# Fitting a helical minibinder to 5'-deoxynucleotidase

A tyrosine projects from a short helix of the target, 5'-deoxynucleotidase, with a phenylalanine beside it. Beyond this aromatic pair lie nonpolar patches, exposed backbone and charged side chains. A 68-residue minibinder lays two helices across this surface.

Target sequence: MSEATDALLQVLLQANRLKVTPRGGWAVRGLTDVESVADHSFGVAFIALVLAETLDEPVDRAKLLAIALLHDLPESVLTDIPTPALRYFPSGAKREAEMKALTEVLEGVPFASRFRAWWQEFEDRTSVEGRLVRDADRLELLLQAYVYERTTANRYLEEFWAGQEGRPFEFPISQQLFERLLALRHKR

Starting binder: QRMTRGAQNYLQNLQRVLAMFERRAAALEAEGDEDQAEELEYRRAMAQFYRAYIPQFLEQQREIMEDQ

Folding the sequences together gives this model.
Amino acid sequence: MSEATDALLQVLLQANRLKVTPRGGWAVRGLTDVESVADHSFGVAFIALVLAETLDEPVDRAKLLAIALLHDLPESVLTDIPTPALRYFPSGAKREAEMKALTEVLEGVPFASRFRAWWQEFEDRTSVEGRLVRDADRLELLLQAYVYERTTANRYLEEFWAGQEGRPFEFPISQQLFERLLALRHKR
Amino acid sequence: QRMTRGAQNYLQNLQRVLAMFERRAAALEAEGDEDQAEELEYRRAMAQFYRAYIPQFLEQQREIMEDQ
């Protein structure tokens, strides 16, 4: 078995850990059967694809879906660090930790630079694909919160909705979807 | 009076990550390579973050269970 093949296998095994990495935001708020980071990443990919279909500008859909799959890959090393925990991180420390984790996961593969660049497009909002995944990531959280509120008696999810104040989405369609979702939430 | 399954699984993940950074820092200390001082500081800082957060997570879970 070549060392190159071993490196590929390690990337695949590390990504598989996302299927058992719980979403920290739900876990810290008393939800029993918390979705995985992999479940979230599927939701992000699907929403991003839907958003892309609404745009009149070119979107590289292969790159879009790759960014969605990669955007939380560092959490296979670090777990999902929820927003309330960020006060224990100095400014910029989480990004540094995620960059180091991503480098570790991709060690030894020839496409490491490409995957890192795609991850950076998400982090820095530097492409239409990166910005679409950014919007999809925010919408996926809210969609999941809405579903949890309707299927459980959980009362600890309000801050996800309040946290959207003053934070416009990158694309008008994303903002419209958020406003419609918020209207549905207010009806109960 | 137990934490939810989700909270228990998340705690295990926090503890795994803490142990990982502690082991990696200990290994680097044992090597004594001065060229790795920044990496050692990084590993220690990450361990400190998870070590500080775990008690706060547990207190939050205690409050949720009391609210039940």
């Amino acid at each position: 078995m070549s060392e190159a093949t071993d490196a590929l296998l390690q990337v695949l095994l590390q990504a598989n850990r996302l299927k058992v990495t719980p979403r920290g935001g739900w876990a810290v708020r008393g939800l029993t059967d918390v979705e995985s980071v992999a479940d979230h990443s599927f939701g992000v990919a699907f929403i991003a694809l839907v958003l892309a279909e609404t745009l009149d500008e070119p979107v590289d859909r292969a790159k879009l879906l790759a960014i969605a799959l990669l955007h939380d890959l560092p959490e296979s090393v670090l777990t999902d660090i929820p927003t309330p925990a960020l006060r224990y991180f100095p400014s910029g420390a989480k990004r540094e930790a995620e960059m180091k984790a991503l480098t570790e996961v991709l060690e030894g593969v020839p496409f490491a630079s490409r995957f890192r660049a795609w991850w950076q497009e998400f982090e820095d909002r530097t492409s239409v694909e990166g910005r679409l995944v950014r919007d999809a990531d925010r919408l996926e959280l809210l969609l999941q919160a809405y579903v949890y509120e309707r299927t459980t008696a959980n009362r600890y999810l309000e801050e996800f909705w309040a946290g959207q104040e003053g934070r416009p989405f990158e694309f008008p369609i994303s903002q419209q979807l958020f406003e419609r979702l918020l209207a549905l939430r207010h009806k109960r | 009076q137990r934490m939810t399954r989700g909270a228990q699984n998340y705690l295990q993940n926090l503890q795994r990550v803490l142990a990982m950074f502690e082991r990696r820092a200990a290994a680097l200390e044992a090597e004594g390579d001065e060229d790795q001082a920044e990496e050692l500081e990084y590993r220690r800082a990450m361990a400190q973050f998870y070590r500080a957060y775990i008690p706060q997570f547990l207190e939050q879970q205690r409050e949720i269970m009391e609210d039940q």

All structures here are predicted, and the binding outcomes are computed from them rather than measured. Each round makes substitutions in the working design, the best binder so far. Residues belong to the binder unless marked as the target's.

## The first helix and its leading loop

Round 1 puts leucine in place of Asn13 and valine in place of Phe21, which greatly weakens predicted binding. Asn13 grazes target Val20, Pro22 and Thr79, while Phe21 rests on target Leu78. Valine may be too short to reach that leucine, but the variant cannot be placed reliably.

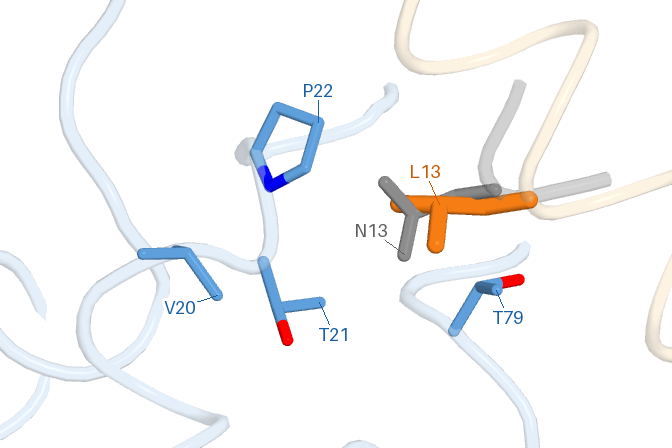
Leucine in place of Asn13 near target Val20, Pro22 and Thr79, with the old side chain gray, the new orange and the target's residues blue. Each close-up shows one of several predicted models, with close polar atoms joined by dashes; a bond that most other predictions lack is treated as absent in the text.

In round 2, the complex with asparagine in place of Gly6 and serine in place of Ala7 is predicted to hold less tightly. The new residues hydrogen-bond to the backbone of target Leu31 and Ala27, respectively. However, Gly6's backbone bond to target Thr32 disappears, as do Thr4's bond to target Leu31 and Arg5's salt bridge to target Asp33. The exchange apparently costs more than it returns.

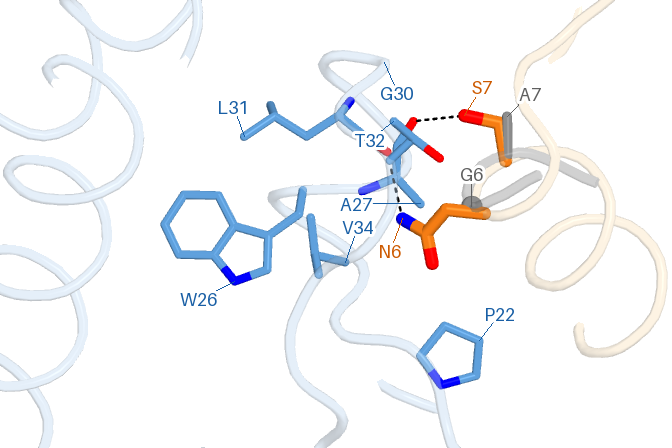
Asparagine in place of Gly6 and serine in place of Ala7, near target Ala27, Leu31 and Thr32.

## Polar anchors along the interface

Round 3 brings leucine in place of Tyr50 and glutamine in place of Asp67, and as a result predicted affinity falls sharply. Tyr50 hydrogen-bonds to the backbone of target Leu78, while Asp67 pairs with target Arg155 and bonds to target Tyr156. Leucine lacks the hydroxyl and glutamine the charge. Neither keeps a lasting contact, and the binder shifts.

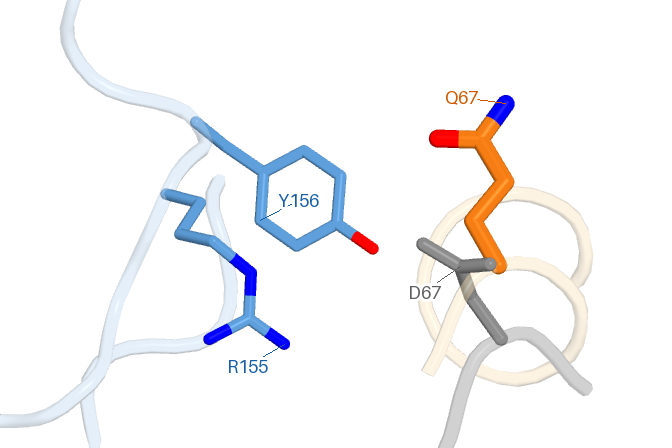
Glutamine in place of Asp67, near target Arg155 and Tyr156.

With tyrosine in place of Thr4, isoleucine in place of Ala7 and asparagine in place of Tyr50 in round 4, modelled binding weakens greatly. No dependable arrangement emerges. Added bulk may crowd target Gly30 to Thr32, where Thr4 sits, and asparagine is probably too short to reach target Leu78.

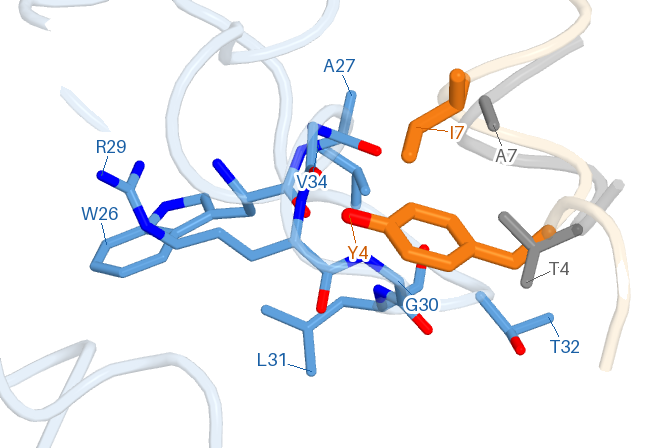
Tyrosine in place of Thr4 and isoleucine in place of Ala7, overlaid on the earlier pose near target Ala27 and Gly30 to Thr32.

Per the model, round 5's glutamate in place of Arg5 and lysine in place of Tyr53 probably impair recognition severely. The variant's position is uncertain, but glutamate would face the like charge of target Asp33, and lysine would remove the ring lying against target Ala85 and Tyr88.

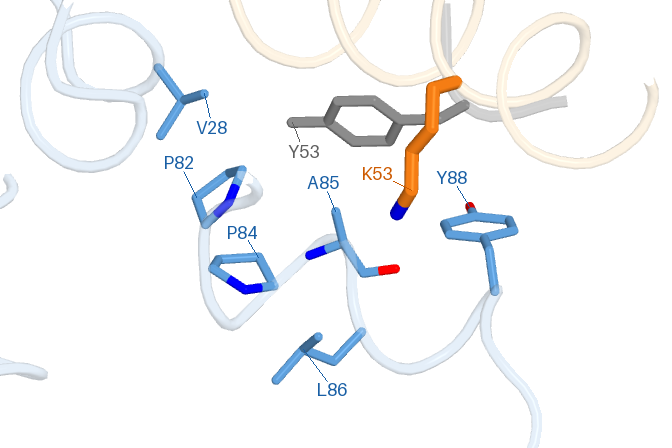
Lysine in place of Tyr53, overlaid on the earlier pose near target Ala85 and Tyr88.

## The nonpolar center

In round 6, serine in place of Leu14 and threonine in place of Val17 yield a binder expected to grip less firmly. Position 14 only brushes target Thr79 either way. Val17 covers target Leu78 and Thr79, whereas threonine keeps just the leucine. Both substitutions add polarity where nonpolar packing may matter.

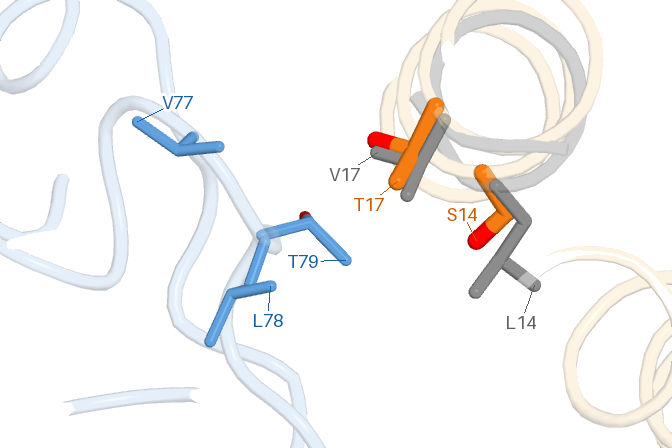
Serine in place of Leu14 and threonine in place of Val17, near target Val77 to Thr79.

Round 7 puts glutamine in place of Asn13 and leucine in place of Val17, which greatly weakens predicted binding. Both lie against target Thr79, and leucine retains target Leu78. Farther along, Met20 leaves target Val77, and the salt bridges from Arg24 and Glu39 to target Glu104 and Lys100 break. The longer side chains may prop the surfaces apart.

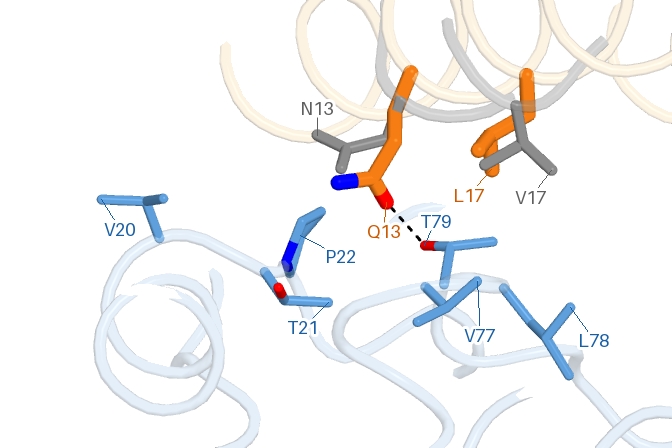
Glutamine in place of Asn13 and leucine in place of Val17, near target Pro22, Leu78 and Thr79.

In round 8, the complex with phenylalanine in place of Ala45 and tryptophan in place of Tyr53 is predicted to hold more tightly. Ala45 has no stable partner, whereas phenylalanine reaches target Phe89, Pro90 and Ala93. Tyr53 meets target Ala85 and Tyr88, whereas tryptophan spans target Val28, Pro82, Pro84 and Ala85, although Tyr10 loses that valine. Both rings plausibly bury more nonpolar surface. This variant replaces the starting binder as the working design.

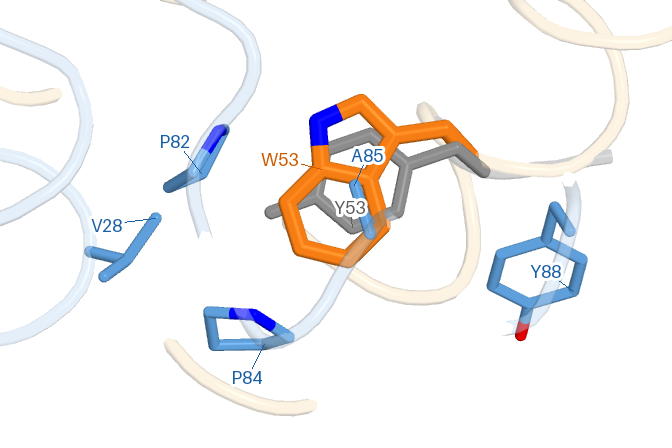
Tryptophan in place of Tyr53, near target Val28, Pro82, Pro84, Ala85 and Tyr88.

## The target's exposed backbone

Round 9 brings serine in place of Tyr10 and tyrosine in place of Ile64, and computed affinity consequently drops steeply. Tyr10 lies over target Pro22, Gly24 and Ala27 and bonds to the backbone of target Asp80, a reach serine is unlikely to match. Ile64 sits against target Arg29, Gly30 and Tyr156, where a ring may fit poorly. The new contacts cannot be assigned with confidence.

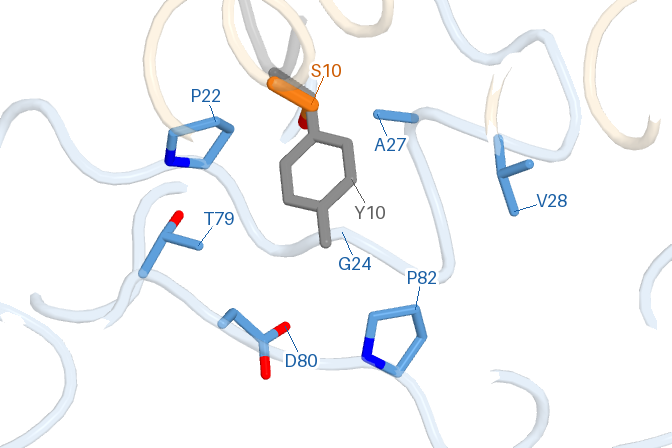
Serine in place of Tyr10, near target Pro22, Gly24, Ala27 and Asp80.

With alanine in place of Gly6, valine in place of Ala7 and leucine in place of Arg16 in round 10, predicted binding weakens greatly. Alanine keeps the backbone bond to target Thr32 and adds contact with target Val34, valine still just grazes target Ala27, and leucine removes a like charge near target Arg17. Thr4 loses its packing against target Leu31, but the contacts hardly explain so large a decline.

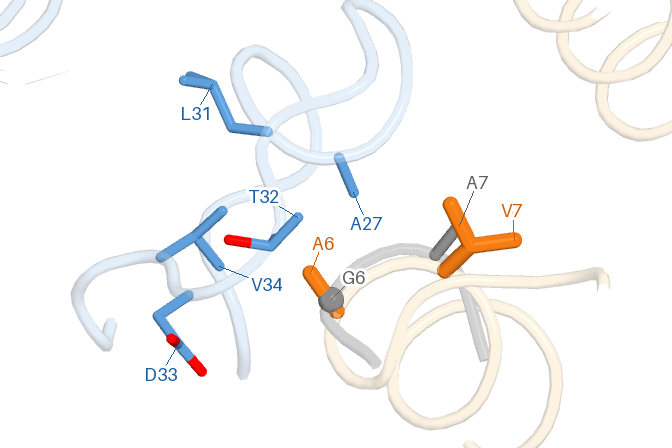
Alanine in place of Gly6 and valine in place of Ala7, near target Ala27, Thr32 and Val34.

Per the model, round 11's histidine in place of Arg5, methionine in place of Gln61 and valine in place of Asp67 probably impair recognition. Histidine forfeits the salt bridge to target Asp33, and valine the hydrogen bond to target Tyr156. Methionine touches target Val28 but gives up Gln61's bonds to the backbone there and at target Ala27. Any of these polar losses could contribute.

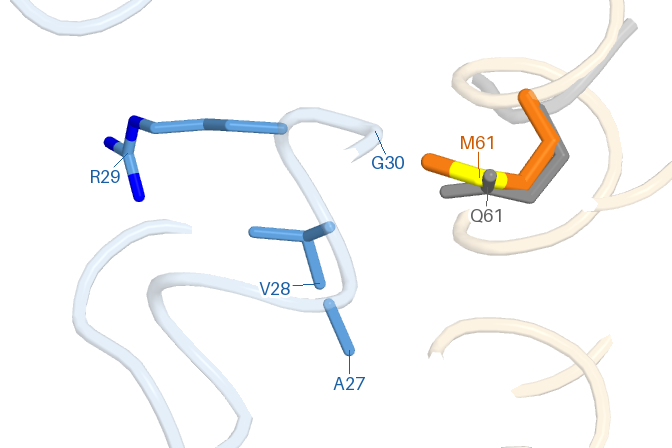
Methionine in place of Gln61, near target Ala27 and Val28.

In round 12, phenylalanine in place of Tyr10 and isoleucine in place of Tyr50 yield a binder expected to grip far less firmly. Phenylalanine extends the ring's packing to target Val28 and Pro82, while isoleucine merely skims target Phe89. The bonds to the backbone of target Asp80 and Leu78 both vanish, suggesting that the hydroxyls matter, though Thr4 and Phe45 also lose packing.

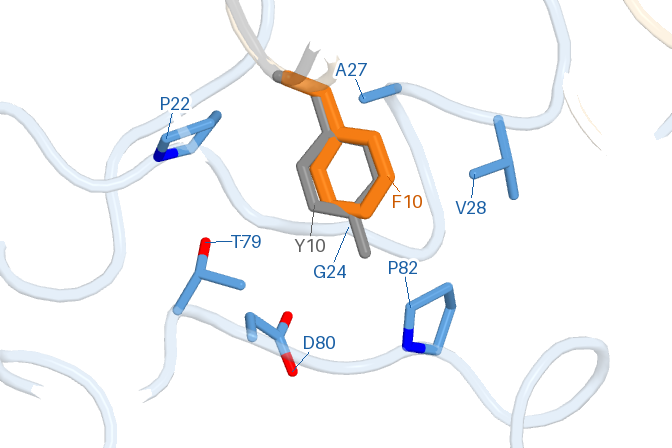
Phenylalanine in place of Tyr10, near target Pro22, Val28, Asp80 and Pro82.

## The aromatic patch and the flanking loop

Round 13 puts histidine in place of Tyr42 and serine in place of Gln56, which strengthens predicted binding. Histidine preserves the contacts with target Ala97 and Lys100 using a smaller ring. Serine stays against target Tyr88 and adds a hydrogen bond to it, a possible source of the gain, although neither substitution is tested alone. Both enter the working design.

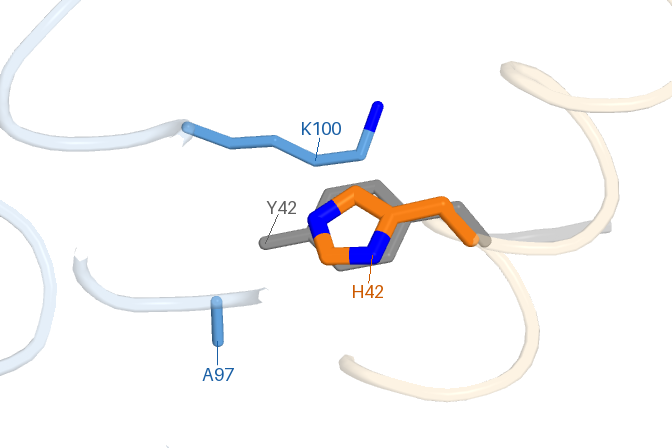
Histidine in place of Tyr42, near target Ala97 and Lys100.

In round 14, the complex with glycine in place of Gln1 and serine in place of Thr4 is predicted to hold about as tightly as before. Position 1 has no regular partner in either form. Serine sheds threonine's packing along target Gly30 to Thr32 but keeps the bond to the backbone of target Leu31, which may be what counts. The working design is unchanged.

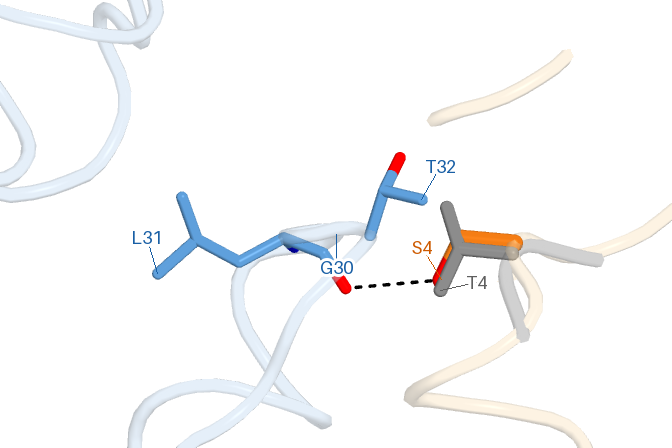
Serine in place of Thr4, near target Gly30, Leu31 and Thr32.

Round 15 brings lysine in place of both Thr4 and Gly6 and leucine in place of Asn13, and as a result predicted affinity falls sharply. The variant finds no convincing placement. Long, charged side chains probably cannot fit where the binder bonds to the backbone of target Leu31 and Thr32.

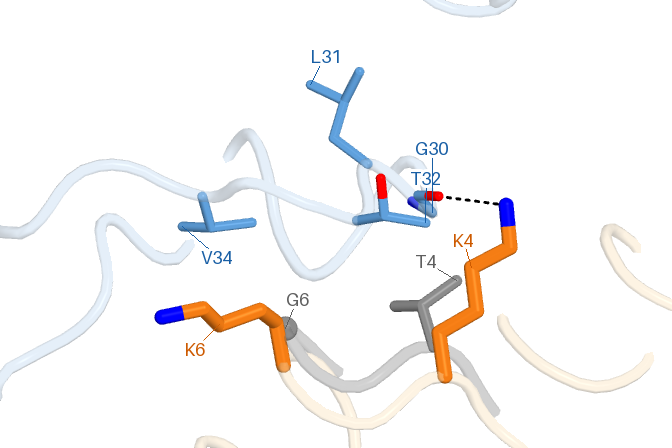
Lysine in place of Thr4 and Gly6, near target Gly30 to Thr32 and Val34.

With serine in place of Thr4, histidine in place of Asn9 and isoleucine in place of Gln60 in round 16, modelled binding improves. Histidine keeps Asn9's contact with target Pro22 and adds a bond to the backbone of target Val20. Isoleucine settles against target Val28, which Gln60 only brushes. Serine retains the bond to target Leu31 and appears neutral in round 14, so the gain probably comes from one or both of the others. All three are carried forward.

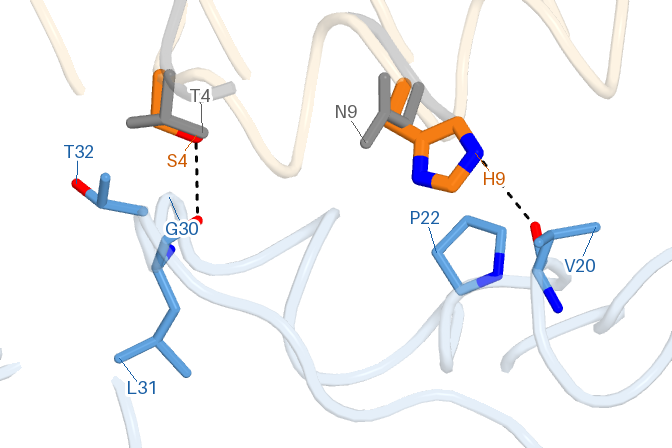
Serine in place of Thr4 and histidine in place of Asn9, near target Val20, Pro22 and Leu31.

Per the model, round 17's histidine in place of Gly6, asparagine in place of Phe45 and methionine in place of Trp53 probably impair recognition severely. Histidine still bonds to target Thr32, but Ser4 loses target Gly30 and Leu31. Asparagine abandons the patch around target Pro90, and methionine reaches only target Tyr88 and Phe89, giving up most of tryptophan's footprint. Loop crowding and lost aromatic packing may both contribute.

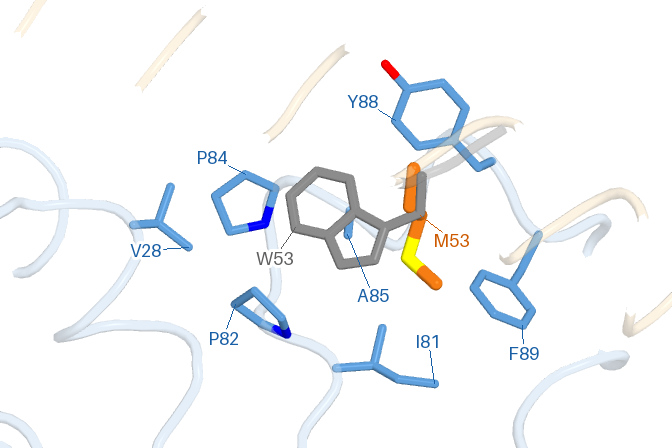
Methionine in place of Trp53, near target Val28, Pro82, Tyr88 and Phe89.

## The whole interface

The best design comes from round 16 and combines the substitutions of rounds 8, 13 and 16. Its interface is confidently modelled, and its predicted binding is far better than the starting binder's.

Final binder: QRMSRGAQHYLQNLQRVLAMFERRAAALEAEGDEDQAEELEHRRFMAQFYRAWIPSFLEIQREIMEDQ

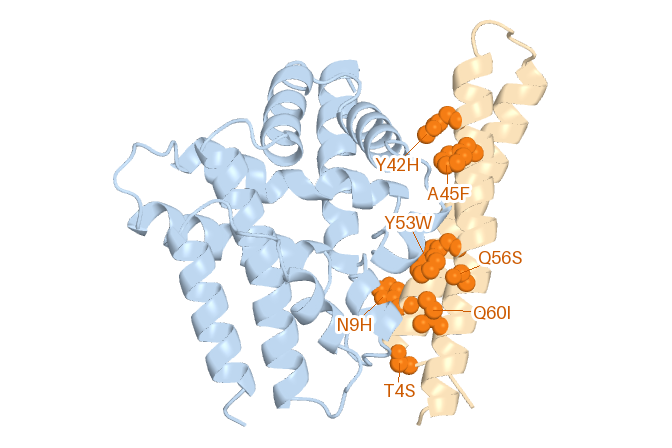
The final complex, with the target pale blue, the binder pale orange and side chains that differ from the start as orange spheres.

Because substitutions come in groups, preferences at single positions remain inferences. The predictions favor large aromatic rings at 45 and 53, flanking Phe49 over the target's surface from Pro82 to Ala93. They also favor nonpolar Val17 and Phe21 against target Leu78, isoleucine at 60 and 64, and histidine at 42.

Around this packing, they favor well-placed polar groups: tyrosine at 10 and 50, histidine at 9 and serine or threonine at 4 for the target's backbone, and serine at 56 for target Tyr88. Arg5 and Asp67 complement the charges of target Asp33 and Arg155. The predictions disfavor replacing Gly6, enlarging positions 4, 7, 13 or 17, shrinking the central rings, and trading anchoring hydroxyls or salt bridges for nonpolar contact alone.